Designing an antibody Fv against a strepsirrhine CARD domain-containing protein

Target sequence: MSNKILRKKRNLFIHSVGEGTINALLDDLLEDEVISQEEMYKVKYENSTVMDKARALIDFIIGKGPRASQKFIKHLCEEDPELASKLCLHLGKIGRSQIIFL

Starting Fv (heavy-chain residues are prefixed H:, light-chain residues L: and target residues have no prefix, with each chain numbered sequentially): VH: QVQLPESGPRLVKPSETLSLTCSVSGEWVEEFGVLRTWIRQHPGKGLEWIGNIDFLEKTAYSPSLKTRLTISIDTSKNQFYLRLNSATAADTAVYYCAREVELEDEYERLYTIIDVWGQGTTVTVSS VL: DIVMTQSPLSLPVTPGEPASISCRSSQSLVDSNGLTLLDWYLQKPGQSPQLLIYLVSERFSGVPDRFSGSGSGTYFTLKISRVEAEDVGVYYCMQSLQVQDTFGQGTKVEIK

Nothing here was measured at the bench, and every structure and outcome is a computational prediction.

1. H:Thr112Asp changes a CDR-H3 threonine that packs against the target's Lys93. It probably makes no real difference to predicted binding, so the starting Fv remains the parent. The aspartate only grazes Lys93 and forms no salt bridge. L:Val99 picks up contact with Ile94, while H:Glu102 loses its hydrogen bonds to the Gly92 and Lys93 backbone, and these changes may roughly cancel.

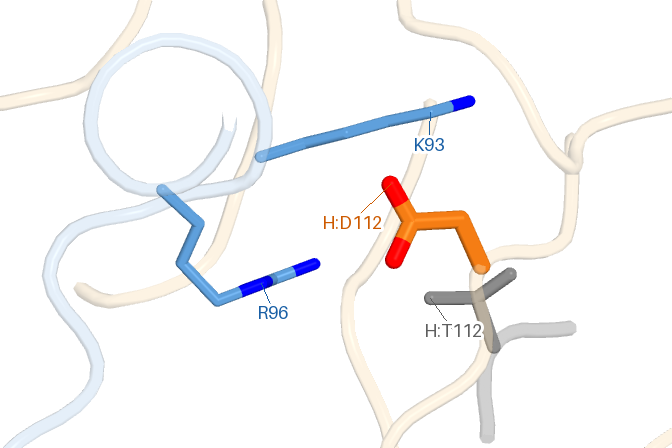
H:Thr112Asp near Lys93 and Arg96, with the old side chain in gray, the new one in orange and target residues in blue. The close-ups each come from a single predicted structure, whose polar contacts are dashed; the text follows the consensus of the predictions, so the two can differ.

2. H:Phe32Val replaces a CDR-H1 ring that rests on Ile5 and Ile73, at a position that also makes a backbone hydrogen bond to Gln70. I'd call it a winner for predicted binding, and it becomes the parent. Valine gives up Ile5 and the hydrogen bond but packs against Gln70 and Ile73, and H:Glu104 gains a salt bridge to Lys9. My guess is that a compact hydrophobe lets the loops settle better against the target.

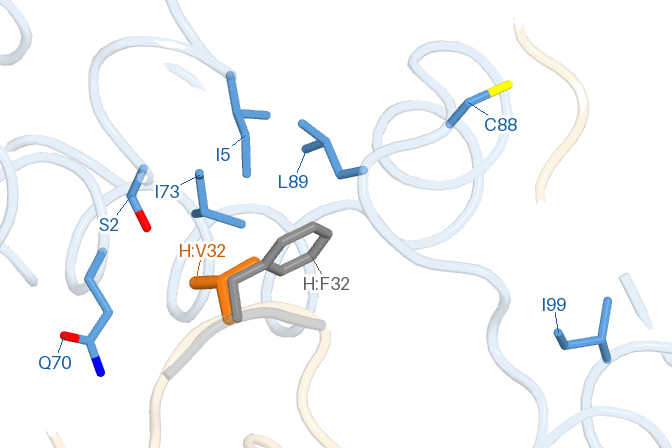
H:Phe32Val with Ile5, Gln70 and Ile73 among the surrounding target residues.

3. H:Leu56Phe enlarges a CDR-H2 residue that lies against Lys74 and Cys77 on a target helix. Computationally, this variant binds far less favorably than the parent and is dropped. It has no reliable pose, so there are no new contacts to interpret. A rigid ring may simply not fit where leucine does.

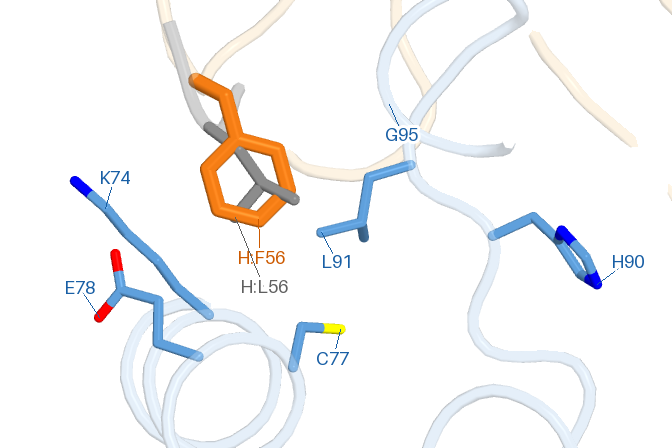
H:Leu56Phe beside Lys74, Cys77, Glu78 and Leu91.

4. H:Glu30Asp shortens a CDR-H1 residue that has a salt bridge to Arg67 and a backbone hydrogen bond to Gln70. Predicted binding surpasses that of the parent, and the mutation is carried forward. Both interactions persist, so the contacts don't explain the gain. Possibly the shorter side chain holds the same charge in place with less flexibility to lose.

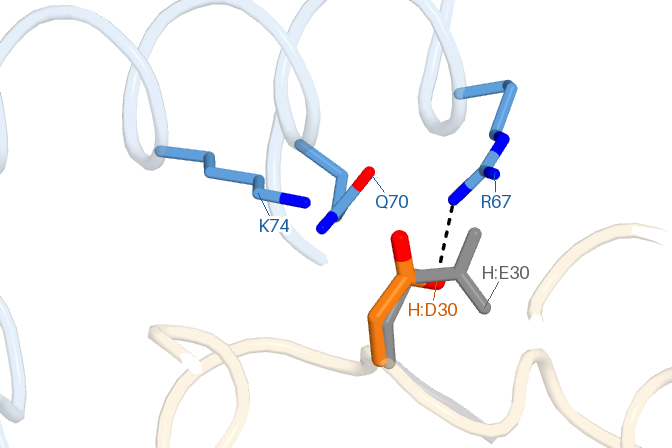
H:Glu30Asp next to Arg67, Gln70 and Lys74.

5. H:Val32Phe puts the original ring back in place of the valine touching Gln70 and Ile73, now with H:Asp30 nearby. In the model this hurts binding, so valine stays. Phenylalanine recovers Ile5 and the backbone bond to Gln70, but H:Lys58 leaves Ile94, H:Glu102 loses a hydrogen bond to Leu91, and L:Ser96 loses one to Lys93. The ring seems to buy its local contacts at the expense of the grip on the target's 89–94 stretch.

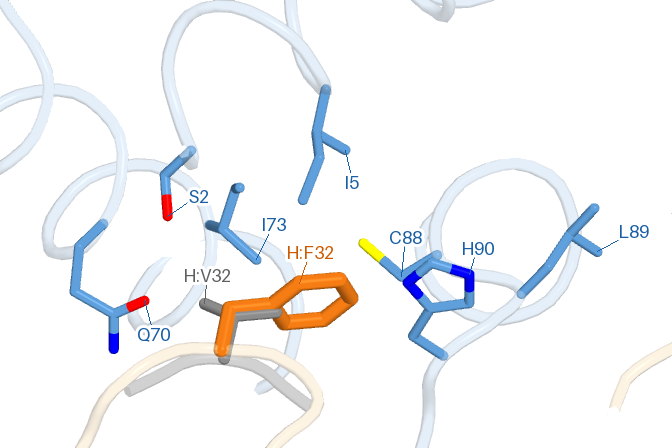
H:Val32Phe near Ile5, Gln70, Ile73 and Leu89.

6. This variant combines H:Val32Ser, H:Thr59Ser, H:Glu100Asn and H:Leu110Ile. In the parent, the valine packs on Gln70 and Ile73, the threonine skims Ile94, the glutamate pairs with Lys93, and the leucine contacts His90. The set probably impairs binding severely, going by the prediction, and is discarded. H:Ser32 hydrogen-bonds to Ser2 instead of packing, H:Ser59 still skims Ile94, H:Asn100 has no lasting contact, and H:Ile110 only brushes Arg96. Losing a salt bridge and hydrophobic packing together is a plausible cause, but I can't apportion the blame.

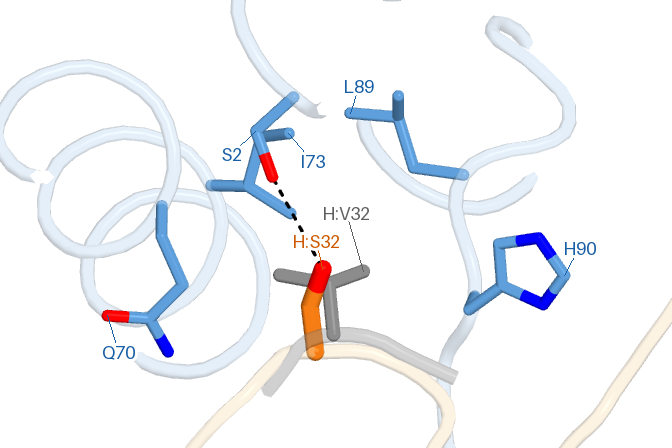
H:Val32Ser with Ser2, Gln70, Ile73 and His90 nearby.

7. Here H:Leu35Asp and H:Lys58Leu come with two CDR-L3 mutations, L:Val99Ile and L:Asp101Asn. Both old heavy-chain residues touch Ile94, the valine touches Lys93 and Ile94, and the aspartate forms a salt bridge with Lys93. I'd call the combination a predicted winner, and all four enter the parent. H:Asp35 keeps contact with Ile94 and adds hydrogen bonds to the backbone of Lys93 and Ile94. H:Leu58 and L:Ile99 pack on Ile94, as H:Asn52 now does, and L:Asn101 holds Lys93 by a hydrogen bond. Anchoring the backbone while surrounding the isoleucine with nonpolar surface looks useful, though no single mutation can take the credit.

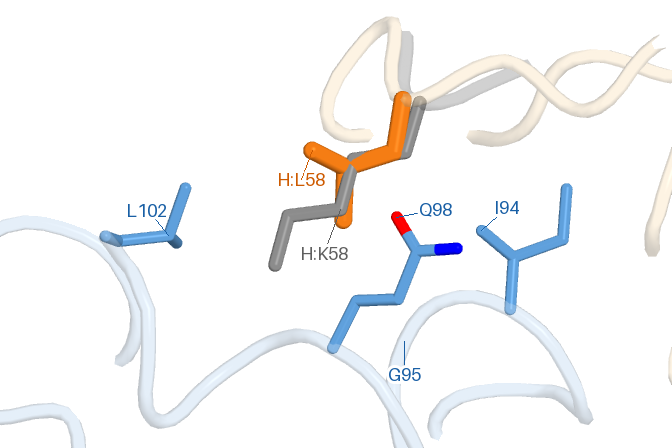
H:Lys58Leu alongside Ile94, Gly95, Gln98 and Leu102.

8. H:Trp28Asp removes a CDR-H1 indole that lies on Pro66 and Arg67. Computationally, the variant binds much less favorably, and the parent is kept. The aspartate hardly reaches Arg67, and the whole pose shifts. H:Asp35 trades its bond to the Lys93 backbone for a salt bridge, and H:Gly33 loses its backbone pairing with His90. The broad ring likely helps position the Fv in a way a small acid cannot, even beside an arginine.

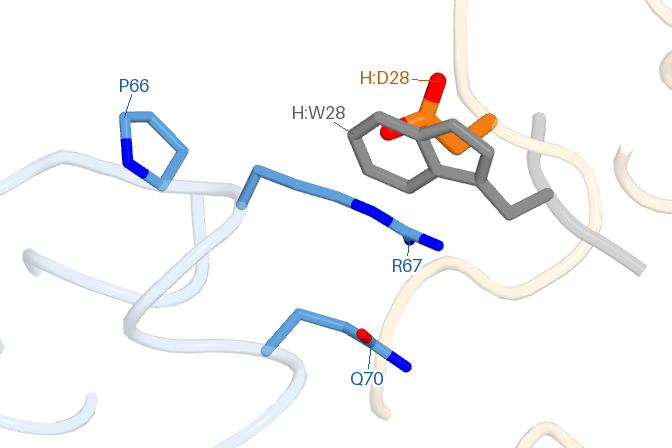
H:Trp28Asp at Pro66, Arg67 and Gln70.

9. H:Asp30Asn, H:Phe55His and H:Leu58Phe are made together. The aspartate engages Arg67 and Gln70, the phenylalanine packs against Ile73, Lys74 and Leu91, and the leucine covers Ile94. Predicted binding trails the parent's by a wide margin, so none is kept. The model finds no dependable pose. The lost charge, the more polar ring and the added bulk at Ile94 are all suspects.

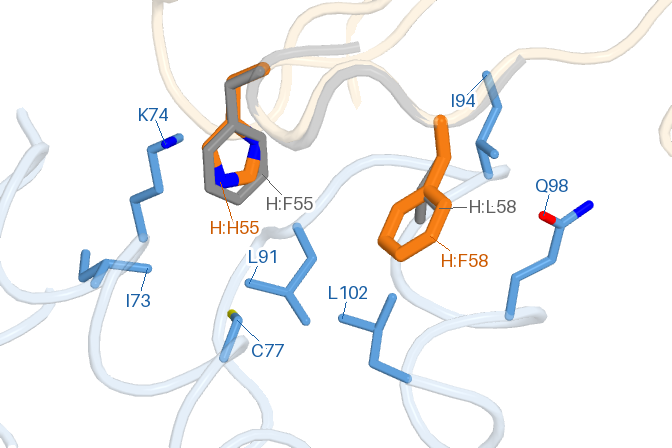
H:Leu58Phe and H:Phe55His, overlaid on the parent's pose, near Ile73, Lys74, Leu91 and Ile94.

10. H:Asp35Val swaps out the carboxylate that touches Ile94 and bonds to the Lys93 and Ile94 backbone. In the prediction it hurts binding badly and is rejected. Valine makes no stable target contact, and the hydrogen bonds from H:Gly33 to His90 and from H:Asp54 to Gly95 also disappear. It cannot accept hydrogen bonds as aspartate does, and it is apparently too short to pack as the original leucine did.

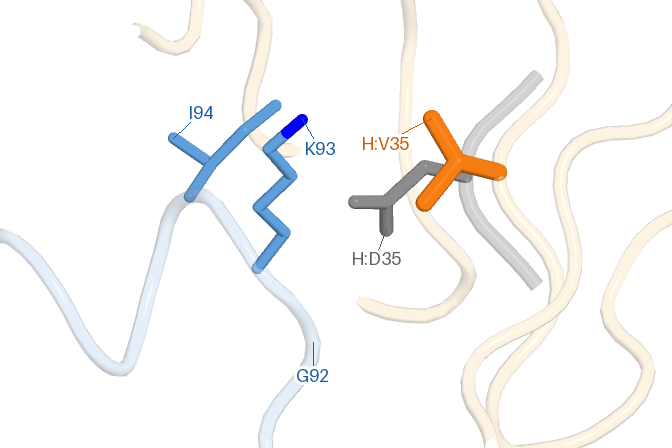
H:Asp35Val facing Gly92, Lys93 and Ile94.

11. H:Phe55Leu changes only the CDR-H2 ring that contacts Ile73, Lys74 and Leu91. Modelled binding is probably much weaker, so phenylalanine stays. Leucine reaches Lys74 alone, and H:Val32 also loses touch with Leu91. Being hydrophobic is evidently not enough here, and I suspect it takes the full ring to span the helix and the adjacent loop.

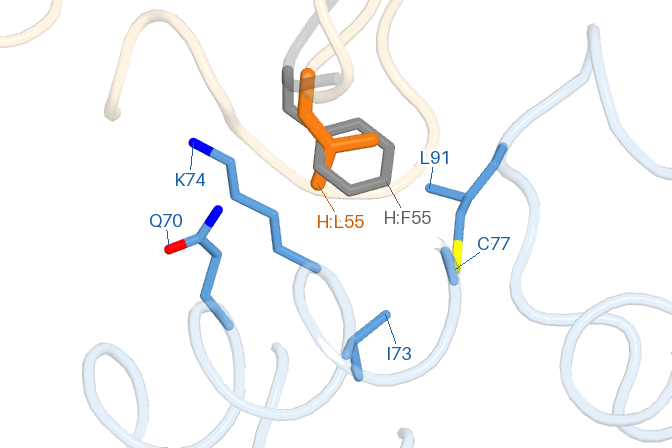
H:Phe55Leu among Ile73, Lys74, Cys77 and Leu91.

12. H:Asn52Glu puts a charge on a CDR-H2 residue that packs against Ile94. I'd call it a heavy loser for predicted binding, and the parent stands. The glutamate does form a salt bridge with Lys93, but H:Asp35 loses its bond to that residue's backbone, H:Gly33 parts from His90, and H:Val32 leaves Leu91. With H:Glu100 already serving Lys93, another acid may just pull the loop out of register.

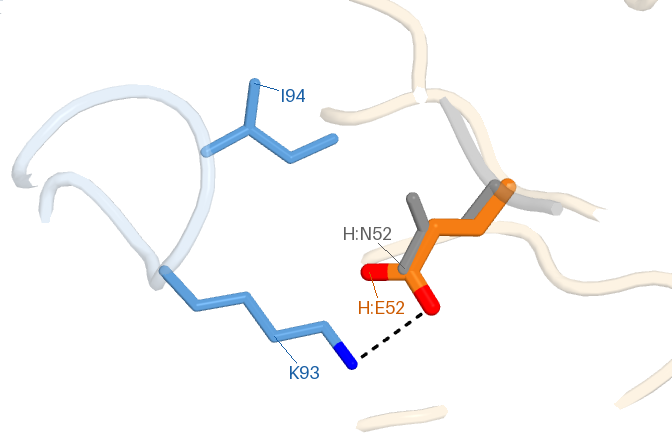
H:Asn52Glu close to Lys93 and Ile94.

13. This variant carries H:Gly33Tyr, H:Phe55Ile and H:Glu102Leu. The glycine pairs backbone to backbone with His90, and the phenylalanine contacts Ile73, Lys74 and Leu91. The glutamate bonds to the Leu91 and Gly92 backbone and forms a salt bridge with Arg96. Computationally, the trio binds far less favorably than the parent and is set aside. H:Tyr33 packs on Ile5 and His90, and its backbone pairing moves to Leu91. H:Ile55 exchanges Ile73 for Gln70, H:Leu102 touches Gly92 and Arg96 without any polar bonds, and H:Asp35 and H:Asn52 let go of Ile94. The new packing presumably fails to repay the disrupted polar network, though the individual effects can't be separated.

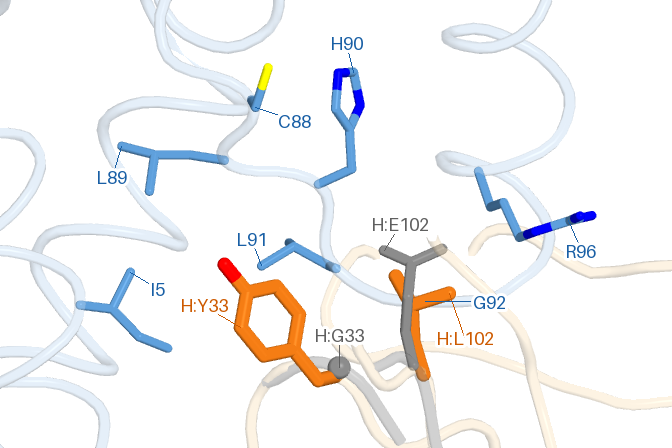
H:Glu102Leu and H:Gly33Tyr around Ile5, His90, Leu91, Gly92 and Arg96.

14. H:Asp54Asn, H:Leu110Pro and H:Thr112Asp are combined. The aspartate touches Ile94 and bonds to the Gly95 backbone, the leucine packs on His90 and Arg96, and the threonine rests against Lys93. Predicted binding surpasses that of the parent, and all three are kept. H:Asn54 retains only Ile94 and H:Pro110 only Arg96, while H:Asp112 packs on Lys93 and gains a salt bridge to Arg96. That bridge may help, and proline may stiffen CDR-H3. H:Thr112Asp was neutral alone in variant 1, so either its surroundings now matter or the other mutations supply the gain.

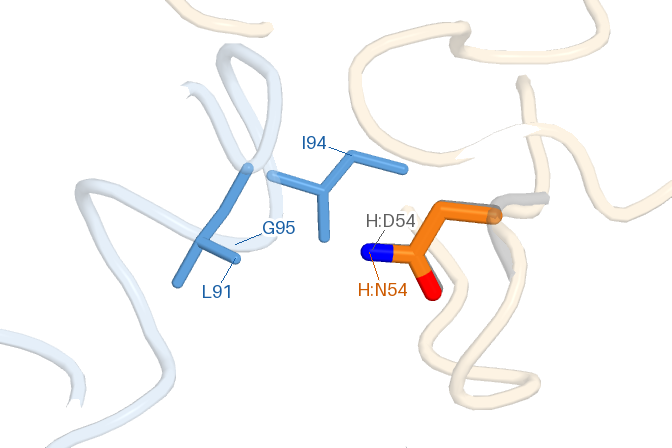
H:Asp54Asn by Leu91, Ile94 and Gly95.

Variant 14 is the best design overall, with a confidently modelled interface and far better predicted binding than the starting Fv. It carries H:Glu30Asp, H:Phe32Val, H:Leu35Asp, H:Asp54Asn, H:Lys58Leu, H:Leu110Pro, H:Thr112Asp, L:Val99Ile and L:Asp101Asn.

Final sequence: VH: QVQLPESGPRLVKPSETLSLTCSVSGEWVDEVGVDRTWIRQHPGKGLEWIGNINFLELTAYSPSLKTRLTISIDTSKNQFYLRLNSATAADTAVYYCAREVELEDEYERPYDIIDVWGQGTTVTVSS VL: DIVMTQSPLSLPVTPGEPASISCRSSQSLVDSNGLTLLDWYLQKPGQSPQLLIYLVSERFSGVPDRFSGSGSGTYFTLKISRVEAEDVGVYYCMQSLQIQNTFGQGTKVEIK

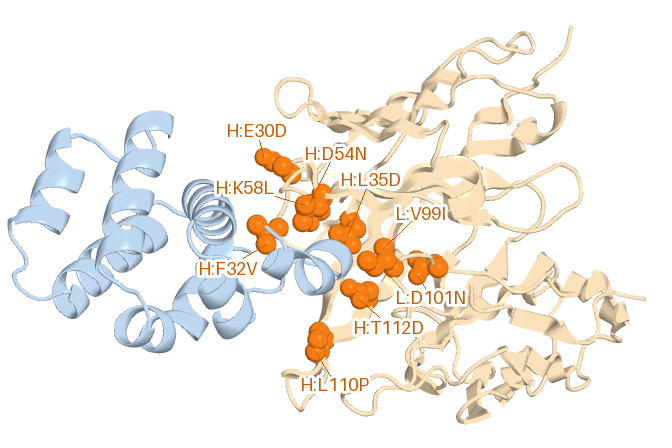
The final complex, with the target in pale blue, the Fv in pale orange and side chains that differ from the start as orange spheres.

On the target's 66–77 helix, the predictions favor tryptophan at H:28 over Pro66 and Arg67, a short acid at H:30 for Arg67, and a compact hydrophobe at H:32 against Gln70 and Ile73. They also favor phenylalanine at H:55, reaching across to Leu91, and leucine at H:56 against Lys74 and Cys77.

Along target residues 90–96, they favor backbone hydrogen bonds from H:Gly33, H:Asp35 and H:Glu102, with H:Asn52, H:Asn54 and H:Leu58 around Ile94. In the best model, CDR-H3 acids meet the basic residues: H:Glu100 pairs with Lys93, H:Glu102 and H:Asp112 with Arg96, and H:Glu104 and H:Glu108 with Lys8. CDR-L3 adds hydrogen bonds to Lys93. Many of these positions were changed only in groups or not at all, so their individual value is less certain.

The predictions argue against phenylalanine at H:32 or H:56, aspartate at H:28, leucine at H:55 and valine at H:35. They also warn against adding an acid just because a lysine is near, since the new salt bridge at H:52 comes with lost backbone bonds and much weaker predicted binding.